Client: The target is Salmolysin, from Ruminococcus: MENADCGYRNEDEHIGRYINHLSKTLRYTTNAMMMKQGEIITGEQCRIIFYIAHRTAHGECVYQRDLEDDFGVKRSSVASILGNLEKSGYIARSVCEEDARIKRITLTEKGLRTSKQMYDNICRLEQYLSNGMTSHEREEFIRLMKLAIENLEKFKEE

The starting minibinder is: SDKDQREMIKLMAELFKLLKKVLKYLKKRLKEMPEGGSDEKDEEEIENKIENVEQLMQEVKDDADDLSEEDKKMFERLAEEAQ

Computed backbone of the complex, before any changes:
């Protein structure tokens, strides 16, 4: 029996199309919300600010190497993004007293306000995303998204 | 569906138009700043904002390059509409 019959006949049946569409819509909507609130930051900058805010709120120190490891970006790309964030006043960098090669990253007051603003925007958008879903449907949606992520991770190992 | 795709393209175009307006404003502010003035920090902030706007505009352009030729023409038309 031909397994290619799991193929979907048109784009309306492709899970990837809807995931890609939703992801782009969220990104454009979030960018517009932030700009109206006086913030001009890229999606990658947002994710880095969130990462630092989350780790710091849990009492953890954040180092530049952690960003290189967790975001899968090249070291040179991380340095450029952190430089922009520092010049824009969102983060501060300091060297560790014991080893000057180790750079610690913290949020400034501006960075903290921005992360809270981002969090509030995400919470508002989450309410709209789940509008019309029952609690069960929402839980199933999350479960199915996690399953799809696991399937892609399995594909990479092959 | 075609409706969902058309709505996304409209959102892309509206964001791109907003970004273009903001970029024009920031470049004008940068050009009007006095050379060697006391506001070096303000100049750096504007330059960084310009970089961020340009990156956001490039992200929209990259997304538009993935569209069909017909959809890309629609995006370009909507992005050039008078405000």
């Amino acid at each position: 029996m031909e397994n290619a019959d799991c193929g979907y006949r048109n784009e309306d049946e492709h899970i990837g199309r809807y995931i890609n569409h939703l992801s782009k819509t969220l990104r454009y909507t979030t960018n517009a919300m932030m700009m109206k609130q006086g913030e001009i930051i890229t999606g990658e900058q947002c994710r880095i600010i969130f990462y630092i805010a989350h780790r710091t709120a849990h009492g953890e120190c954040v180092y530049q190497r952690d960003l290189e490891d967790d975001f899968g970006v090249k070291r040179s790309s991380v340095a450029s993004i952190l430089g922009n964030l520092e010049k824009s006043g969102y983060i501060a960098r300091s060297v560790c007293e014991e080893d000057a090669r180790i750079k610690r990253i913290t949020l400034t007051e501006k960075g903290l306000r921005t992360s809270k603003q981002m969090y509030d925007n995400i919470c508002r958008l989450e309410q709209y995303l789940s509008n019309g879903m029952t609690s069960h449907e929402r839980e199933e949606f999350i479960r199915l998204m996690k399953l799809a992520i696991e399937n892609l991770e399995k594909f990479k190992e092959e | 569906s075609d409706k969902d795709q058309r709505e996304m393209i409209k959102l892309m175009a509206e964001l791109f138009k907003l970004l273009k307006k903001v970029l024009k404003y920031l470049k004008k502010r940068l050009k009007e700043m006095p050379e060697g003035g006391s506001d070096e920090k303000d100049e750096e902030e504007i330059e960084n904002k310009i970089e961020n706007v340009e990156q956001l505009m490039q992200e929209v352009k990259d997304d538009a390059d993935d569209l069909s030729e017909e959809d890309k023409k629609m995006f370009e038309r909507l992005a050039e509409e008078a405000q």

Consultant: All structures and binding effects here are computed, not measured.

Client: Binder Leu18, in helix 1, rests on target Met35, and Leu56, in helix 2, on target Thr42. Which direction does binding move with L18N and L56Y?

Consultant: Sharply downward in the prediction, with no reliable bound structure. Asparagine may suit the greasy methionine poorly, or tyrosine may be too bulky.

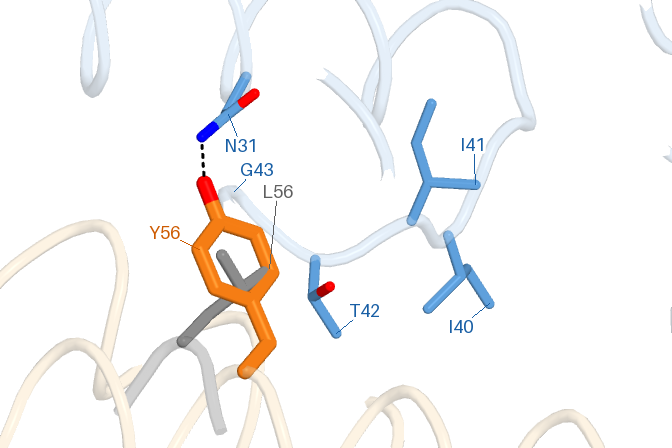
L56Y near target Ile40, Ile41 and Thr42, with the old side chain gray, the new orange and target residues blue. Here and below, any dashes link polar atoms that lie close in one sampled model; the text goes by what most predictions agree on, which may be fewer bonds.

Client: Binder Ser1 grazes target Asp12, Leu15 contacts target Tyr28 and Asn31, and Asp63 engages target Lys24, Arg27 and Tyr28. Would S1M, L15W, L56M and D63W improve the binder?

Consultant: Probably not; it looks worse. Trp15 adds target Met35 and Met56 adds target Ile40 and Ile41, but Trp63 keeps only Lys24. Losing the Arg27 salt bridge and Tyr28 hydrogen bond may outweigh the extra packing.

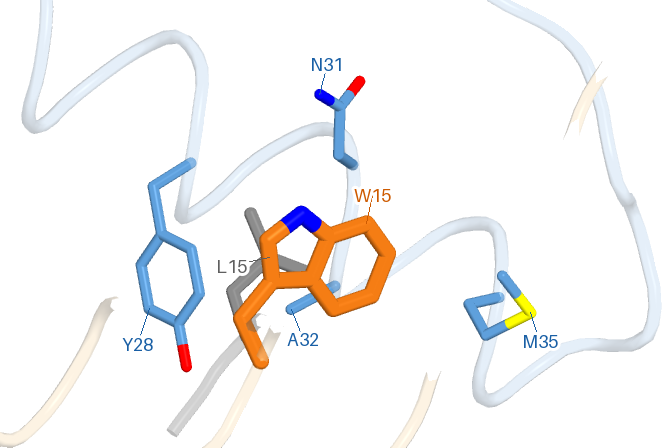
L15W near target Tyr28, Asn31 and Met35.

Client: Binder Met8 lies against target His21, Lys24 and Tyr28. Rate M8Y with L56F as positive, negative or null for affinity.

Consultant: Strongly negative, most likely. No convincing complex emerges, perhaps because rigid rings fit poorly where flexible chains sat.

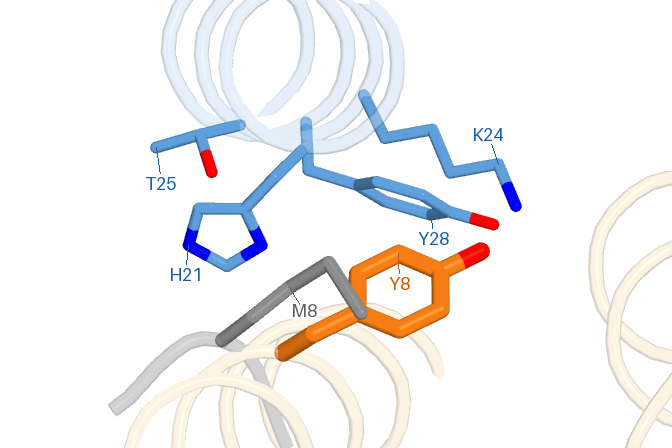
M8Y near target His21, Lys24 and Tyr28.

Client: Binder Glu43 has no lasting target contact. Could S1I, M8L and E43I cost the binder some grip?

Consultant: No, the predicted grip stays about the same, so the starting design remains the current lead. Leu8 keeps methionine's partners, suggesting it is an adequate replacement. Ile1 reaches target Asp12, Arg17 and Tyr18 without evident benefit, and Ile43 stays uninvolved.

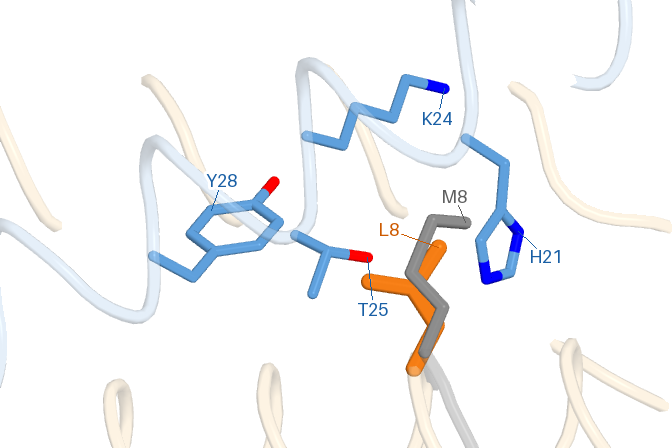
M8L near target His21, Lys24 and Tyr28.

Client: Binder Gln5 brushes target His21, and Leu26 brushes target Ile40. Does the Q5R, L26I, L56K mutant bind less or more avidly than the current lead?

Consultant: Far less avidly, by prediction, with no dependable placement. Burying lysine's charge beside target Thr42 is one possible cause.

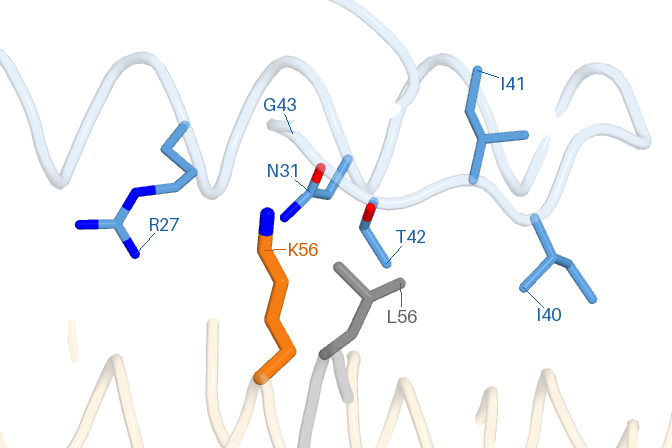
L56K, laid onto the earlier design's pose, near target Ile40 and Thr42.

Client: Binder Glu51 hydrogen-bonds to target Asn84. So if I introduce M8K, E51R and D63N, does binding go down?

Consultant: Yes, it is predicted to drop steeply, leaving no trustworthy complex. Each substitution makes the binder more positive, which may be unwelcome near target Lys24, Arg27 and Lys87.

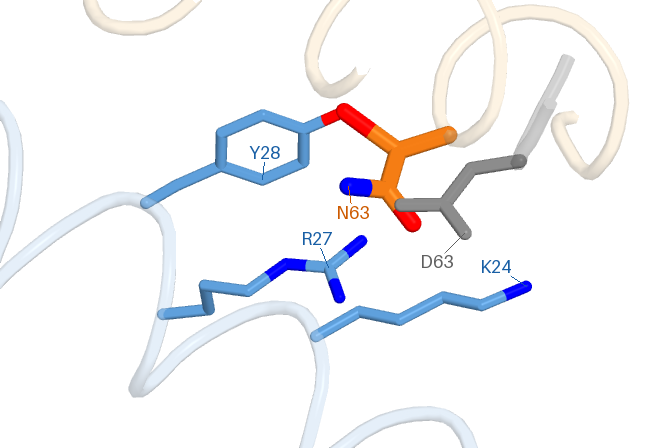
D63N near target Lys24, Arg27 and Tyr28.

Client: Binder Val22 touches target Met35, Gln55 touches target Thr42, and Asn48 hydrogen-bonds to the backbone of target Lys87. Which way does binding move with V22W, N48Q, Q55L and D63E?

Consultant: Downward, in the model. Trp22 adds target Gly38 and Ile40, Gln48 bonds to target Asn84 instead, Leu55 stays on Thr42, and Glu63 keeps target Arg27 and Tyr28. Binder Lys49 loses Ile40, possibly displaced by the tryptophan.

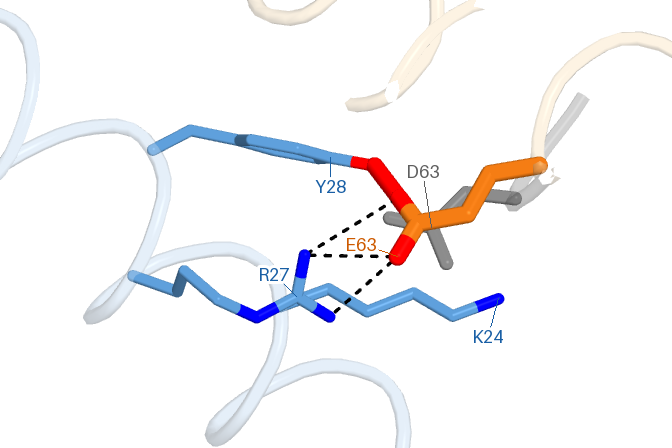
D63E near target Lys24, Arg27 and Tyr28.

Client: Binder Met12 leans on target Tyr28, and Lys49 on target Ile40. Would S1Q, M12K, L15I and K49E make a better binder?

Consultant: Probably not; it looks much worse, and its position on the target is uncertain. A charge and a branched side chain beside Tyr28 could disturb packing, though Glu49 might equally be responsible.

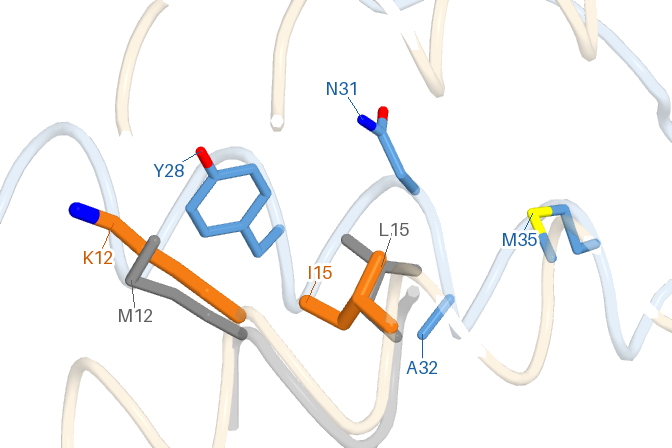
L15I and M12K near target Tyr28 and Asn31.

Client: How do L15E and N48Y rate, replacing the binder's leucine on target Tyr28 and Asn31 and its asparagine on target Lys87?

Consultant: Null, most likely. Glu15 retains only Tyr28, while Tyr48 lies against target Asn84 and Lys87. Binder Glu44 gains a salt bridge to Lys87 and Val60 meets Tyr28, perhaps offsetting the losses.

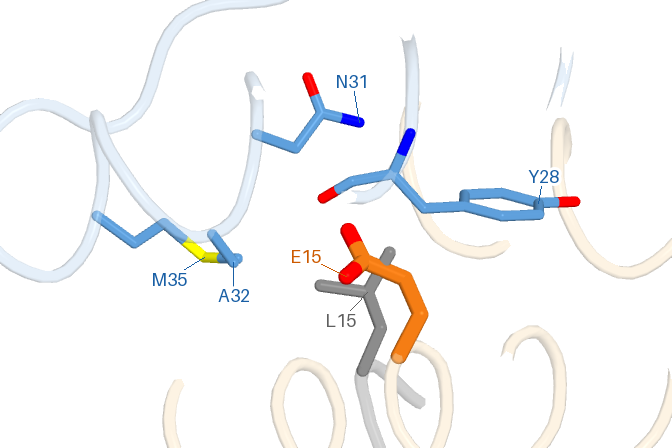
L15E near target Tyr28 and Asn31.

Client: Binder Leu11 sits against target Tyr28. Could M8L with L11Q loosen the grip?

Consultant: No, the computed grip tightens, and this becomes the current lead. Gln11 keeps Tyr28 and hydrogen-bonds to target Thr29 and the Thr25 backbone. Leu8 retains its partners and appeared in a neutral mutant earlier, so glutamine's amide is the likelier contributor.

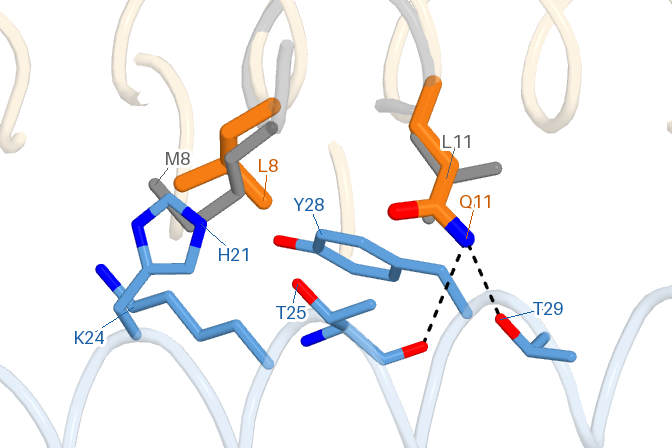
M8L and L11Q near target Thr25, Tyr28 and Thr29.

Client: Binder Glu45 forms a salt bridge with target Lys110, Val22 touches target Met35, and Asn48 touches target Lys87. Does the V22A, E45Y, N48A mutant bind less or more avidly?

Consultant: Much more avidly, by prediction, so it becomes the current lead. Tyr45 trades the bridge for packing on target Ser88, Ala48's backbone bonds to target Asn84, and Ala22 only skims Met35 and Ile40. Binder Lys49 now hydrogen-bonds to target Tyr90 and the Ile40 backbone. Smaller side chains may let the helices seat better, though no substitution is isolated.

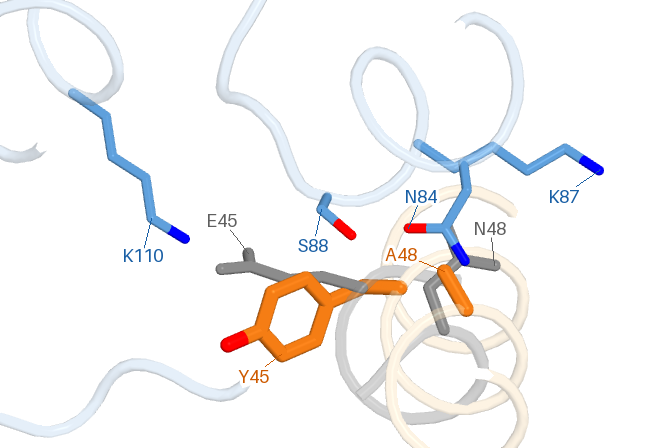
N48A and E45Y near target Asn84, Lys87, Ser88 and Lys110.

Client: Binder Lys17 and Asp66 lack steady partners, Leu15 touches target Tyr28 and Asn31, and Leu18 touches target Met35. If I introduce L15M, K17A, L18A and D66E, does binding fall?

Consultant: No, it is expected to rise, and all four carry forward in the current lead. Flexible Met15 spans target Tyr28, Asn31, Ala32 and Met35, perhaps covering for Ala18, which hardly reaches Met35. The longer Glu66 forms a salt bridge with target Lys24. Ala17 makes no lasting contact.

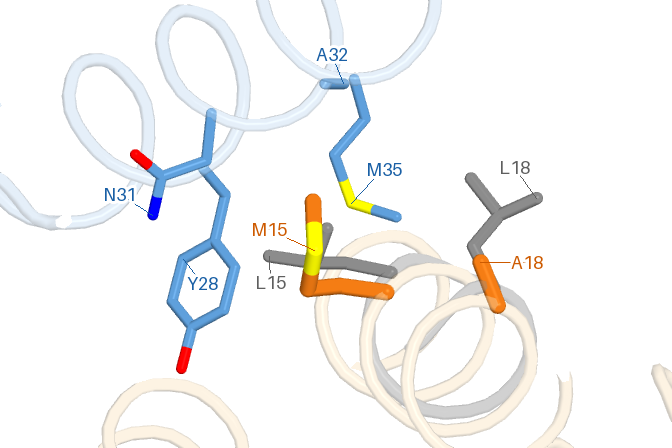
L15M and L18A near target Tyr28, Asn31, Ala32 and Met35.

Client: Binder Leu8 now touches target His21 and Lys24, Ala18 skims target Met35, and Leu56 remains on target Thr42. Where does binding go with L8M, A18V and L56N?

Consultant: Steeply downward, as modelled. Met8 keeps the same partners and Val18 reaches Met35, but Asn56 only grazes Thr42 and its neighbors. Losing leucine's nonpolar packing is the likeliest cause.

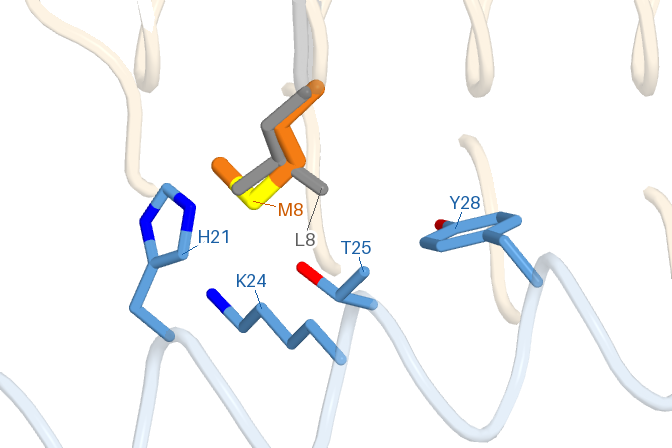
L8M near target His21 and Lys24.

Client: Binder Leu19 touches target Met35 and Ala22 skims target Ile40. Asn52 hydrogen-bonds to target Gln45, Asn84 and the Ile40 backbone. Would L19V, A22F and N52E help?

Consultant: Probably not; the mutant looks far worse. Val19 loses Met35, Phe22 meets Ile40, and Glu52 bonds to Gln45 and target Ser88 instead. Asparagine both donates and accepts hydrogen bonds, whereas charged glutamate only accepts, which may explain the broken network.

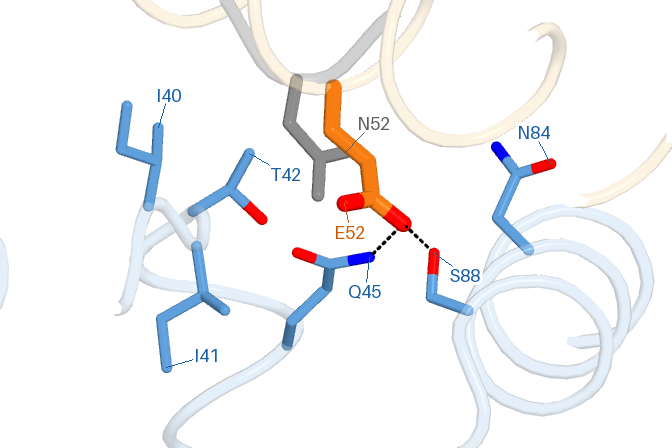
N52E near target Ile40, Gln45, Asn84 and Ser88.

Client: Binder Gln55 and Leu56 share target Thr42, while Asp63 holds target Arg27 and Tyr28. How do Q55E, L56V and D63E rate for affinity?

Consultant: Strongly negative, most likely. All three keep their partners, so their own contacts don't explain it. Binder Lys49 and Asn52 lose contacts with target Ile40, and Glu66 loses target Lys24, suggesting that helix 2 shifts.

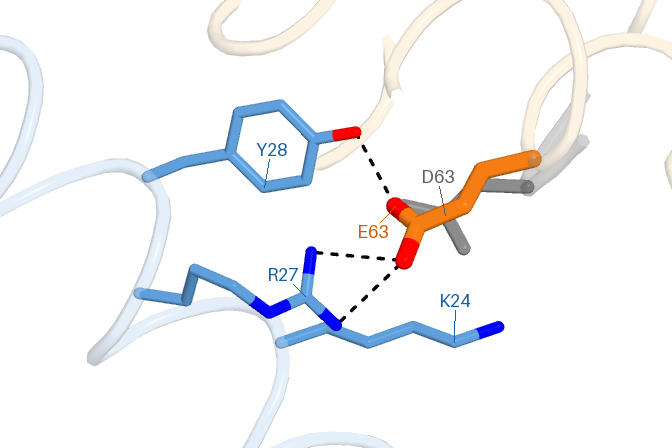
D63E near target Lys24, Arg27 and Tyr28.

Client: Binder Leu8 rests on target His21 and Lys24, Met12 on target Tyr28, and Glu44 on target Lys87. Could L8D, M12F, E44L and D63E weaken the hold?

Consultant: Yes, the predicted hold loosens greatly. Phe12 and Leu44 keep their partners, but Asp8 swaps packing for a His21 hydrogen bond. Glu63 bridges Lys24 and target Arg27 while leaving Tyr28, and binder Gln11 loses target Thr29. The new polar contacts apparently cannot compensate.

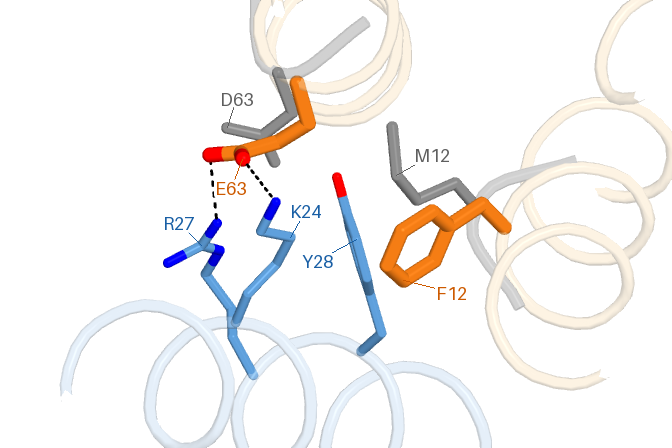
D63E and M12F near target Lys24, Arg27 and Tyr28.

Client: Binder Ala48 bonds through its backbone to target Asn84, and Glu59 brushes target Arg27 and Tyr28. Does the A48G, E59Y mutant bind less or more avidly?

Consultant: Less avidly, in the prediction. Gly48 keeps that bond and Tyr59 bonds to target Glu44, but binder Lys49 loses its bonds to target Ile40 and Tyr90. Glycine may make the helix too flexible.

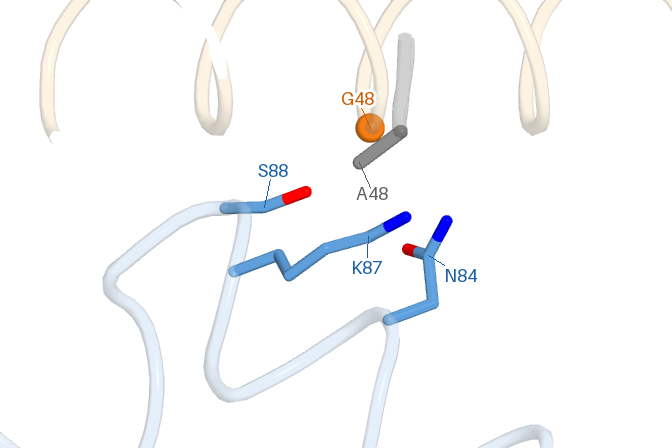
A48G near target Asn84, Lys87 and Ser88.

Client: Which design is best overall?

Consultant: The one carrying M8L, L11Q, L15M, K17A, L18A, V22A, E45Y, N48A and D66E, predicted to bind far better than the start: SDKDQRELIKQMAEMFAALKKALKYLKKRLKEMPEGGSDEKDEEYIEAKIENVEQLMQEVKDDADELSEEDKKMFERLAEEAQ

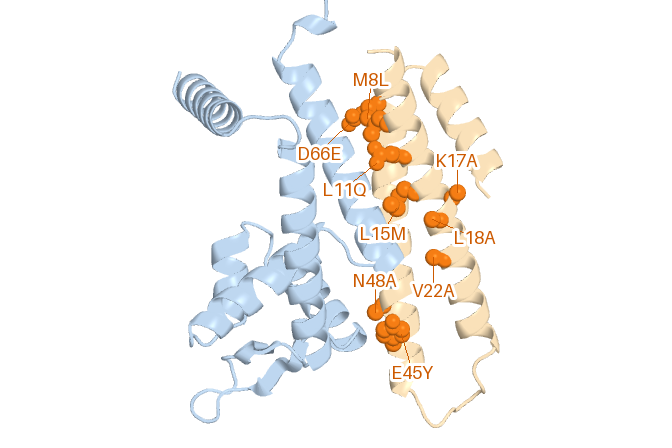
The final complex, with the target pale blue, the binder pale orange and changed side chains as orange spheres.

Client: What does this target want from a binder?

Consultant: On binder helix 1, the predictions favor unbranched or leucine-like nonpolar side chains: Leu8, Met12, Met15 and Leu19 cover the target helix from His21 through Tyr28 to Met35. Gln11 supplies an amide for target Thr29, and alanine suffices at 18 and 22.

On helix 2, they favor Tyr45 against target Ser88, alanine at 48, and Lys49, Glu51 and Asn52 for hydrogen bonds around target Ile40, Gln45, Asn84 and Tyr90. Leu56 covers target Thr42, while acidic Asp63 and Glu66 meet target Arg27 and Lys24.

They argue against replacing Leu56 or Asp63, even conservatively, and against charge at 8 or 52, large rings at 22 and glycine at 48. Those substitutions always came with others, so each warning is an inference.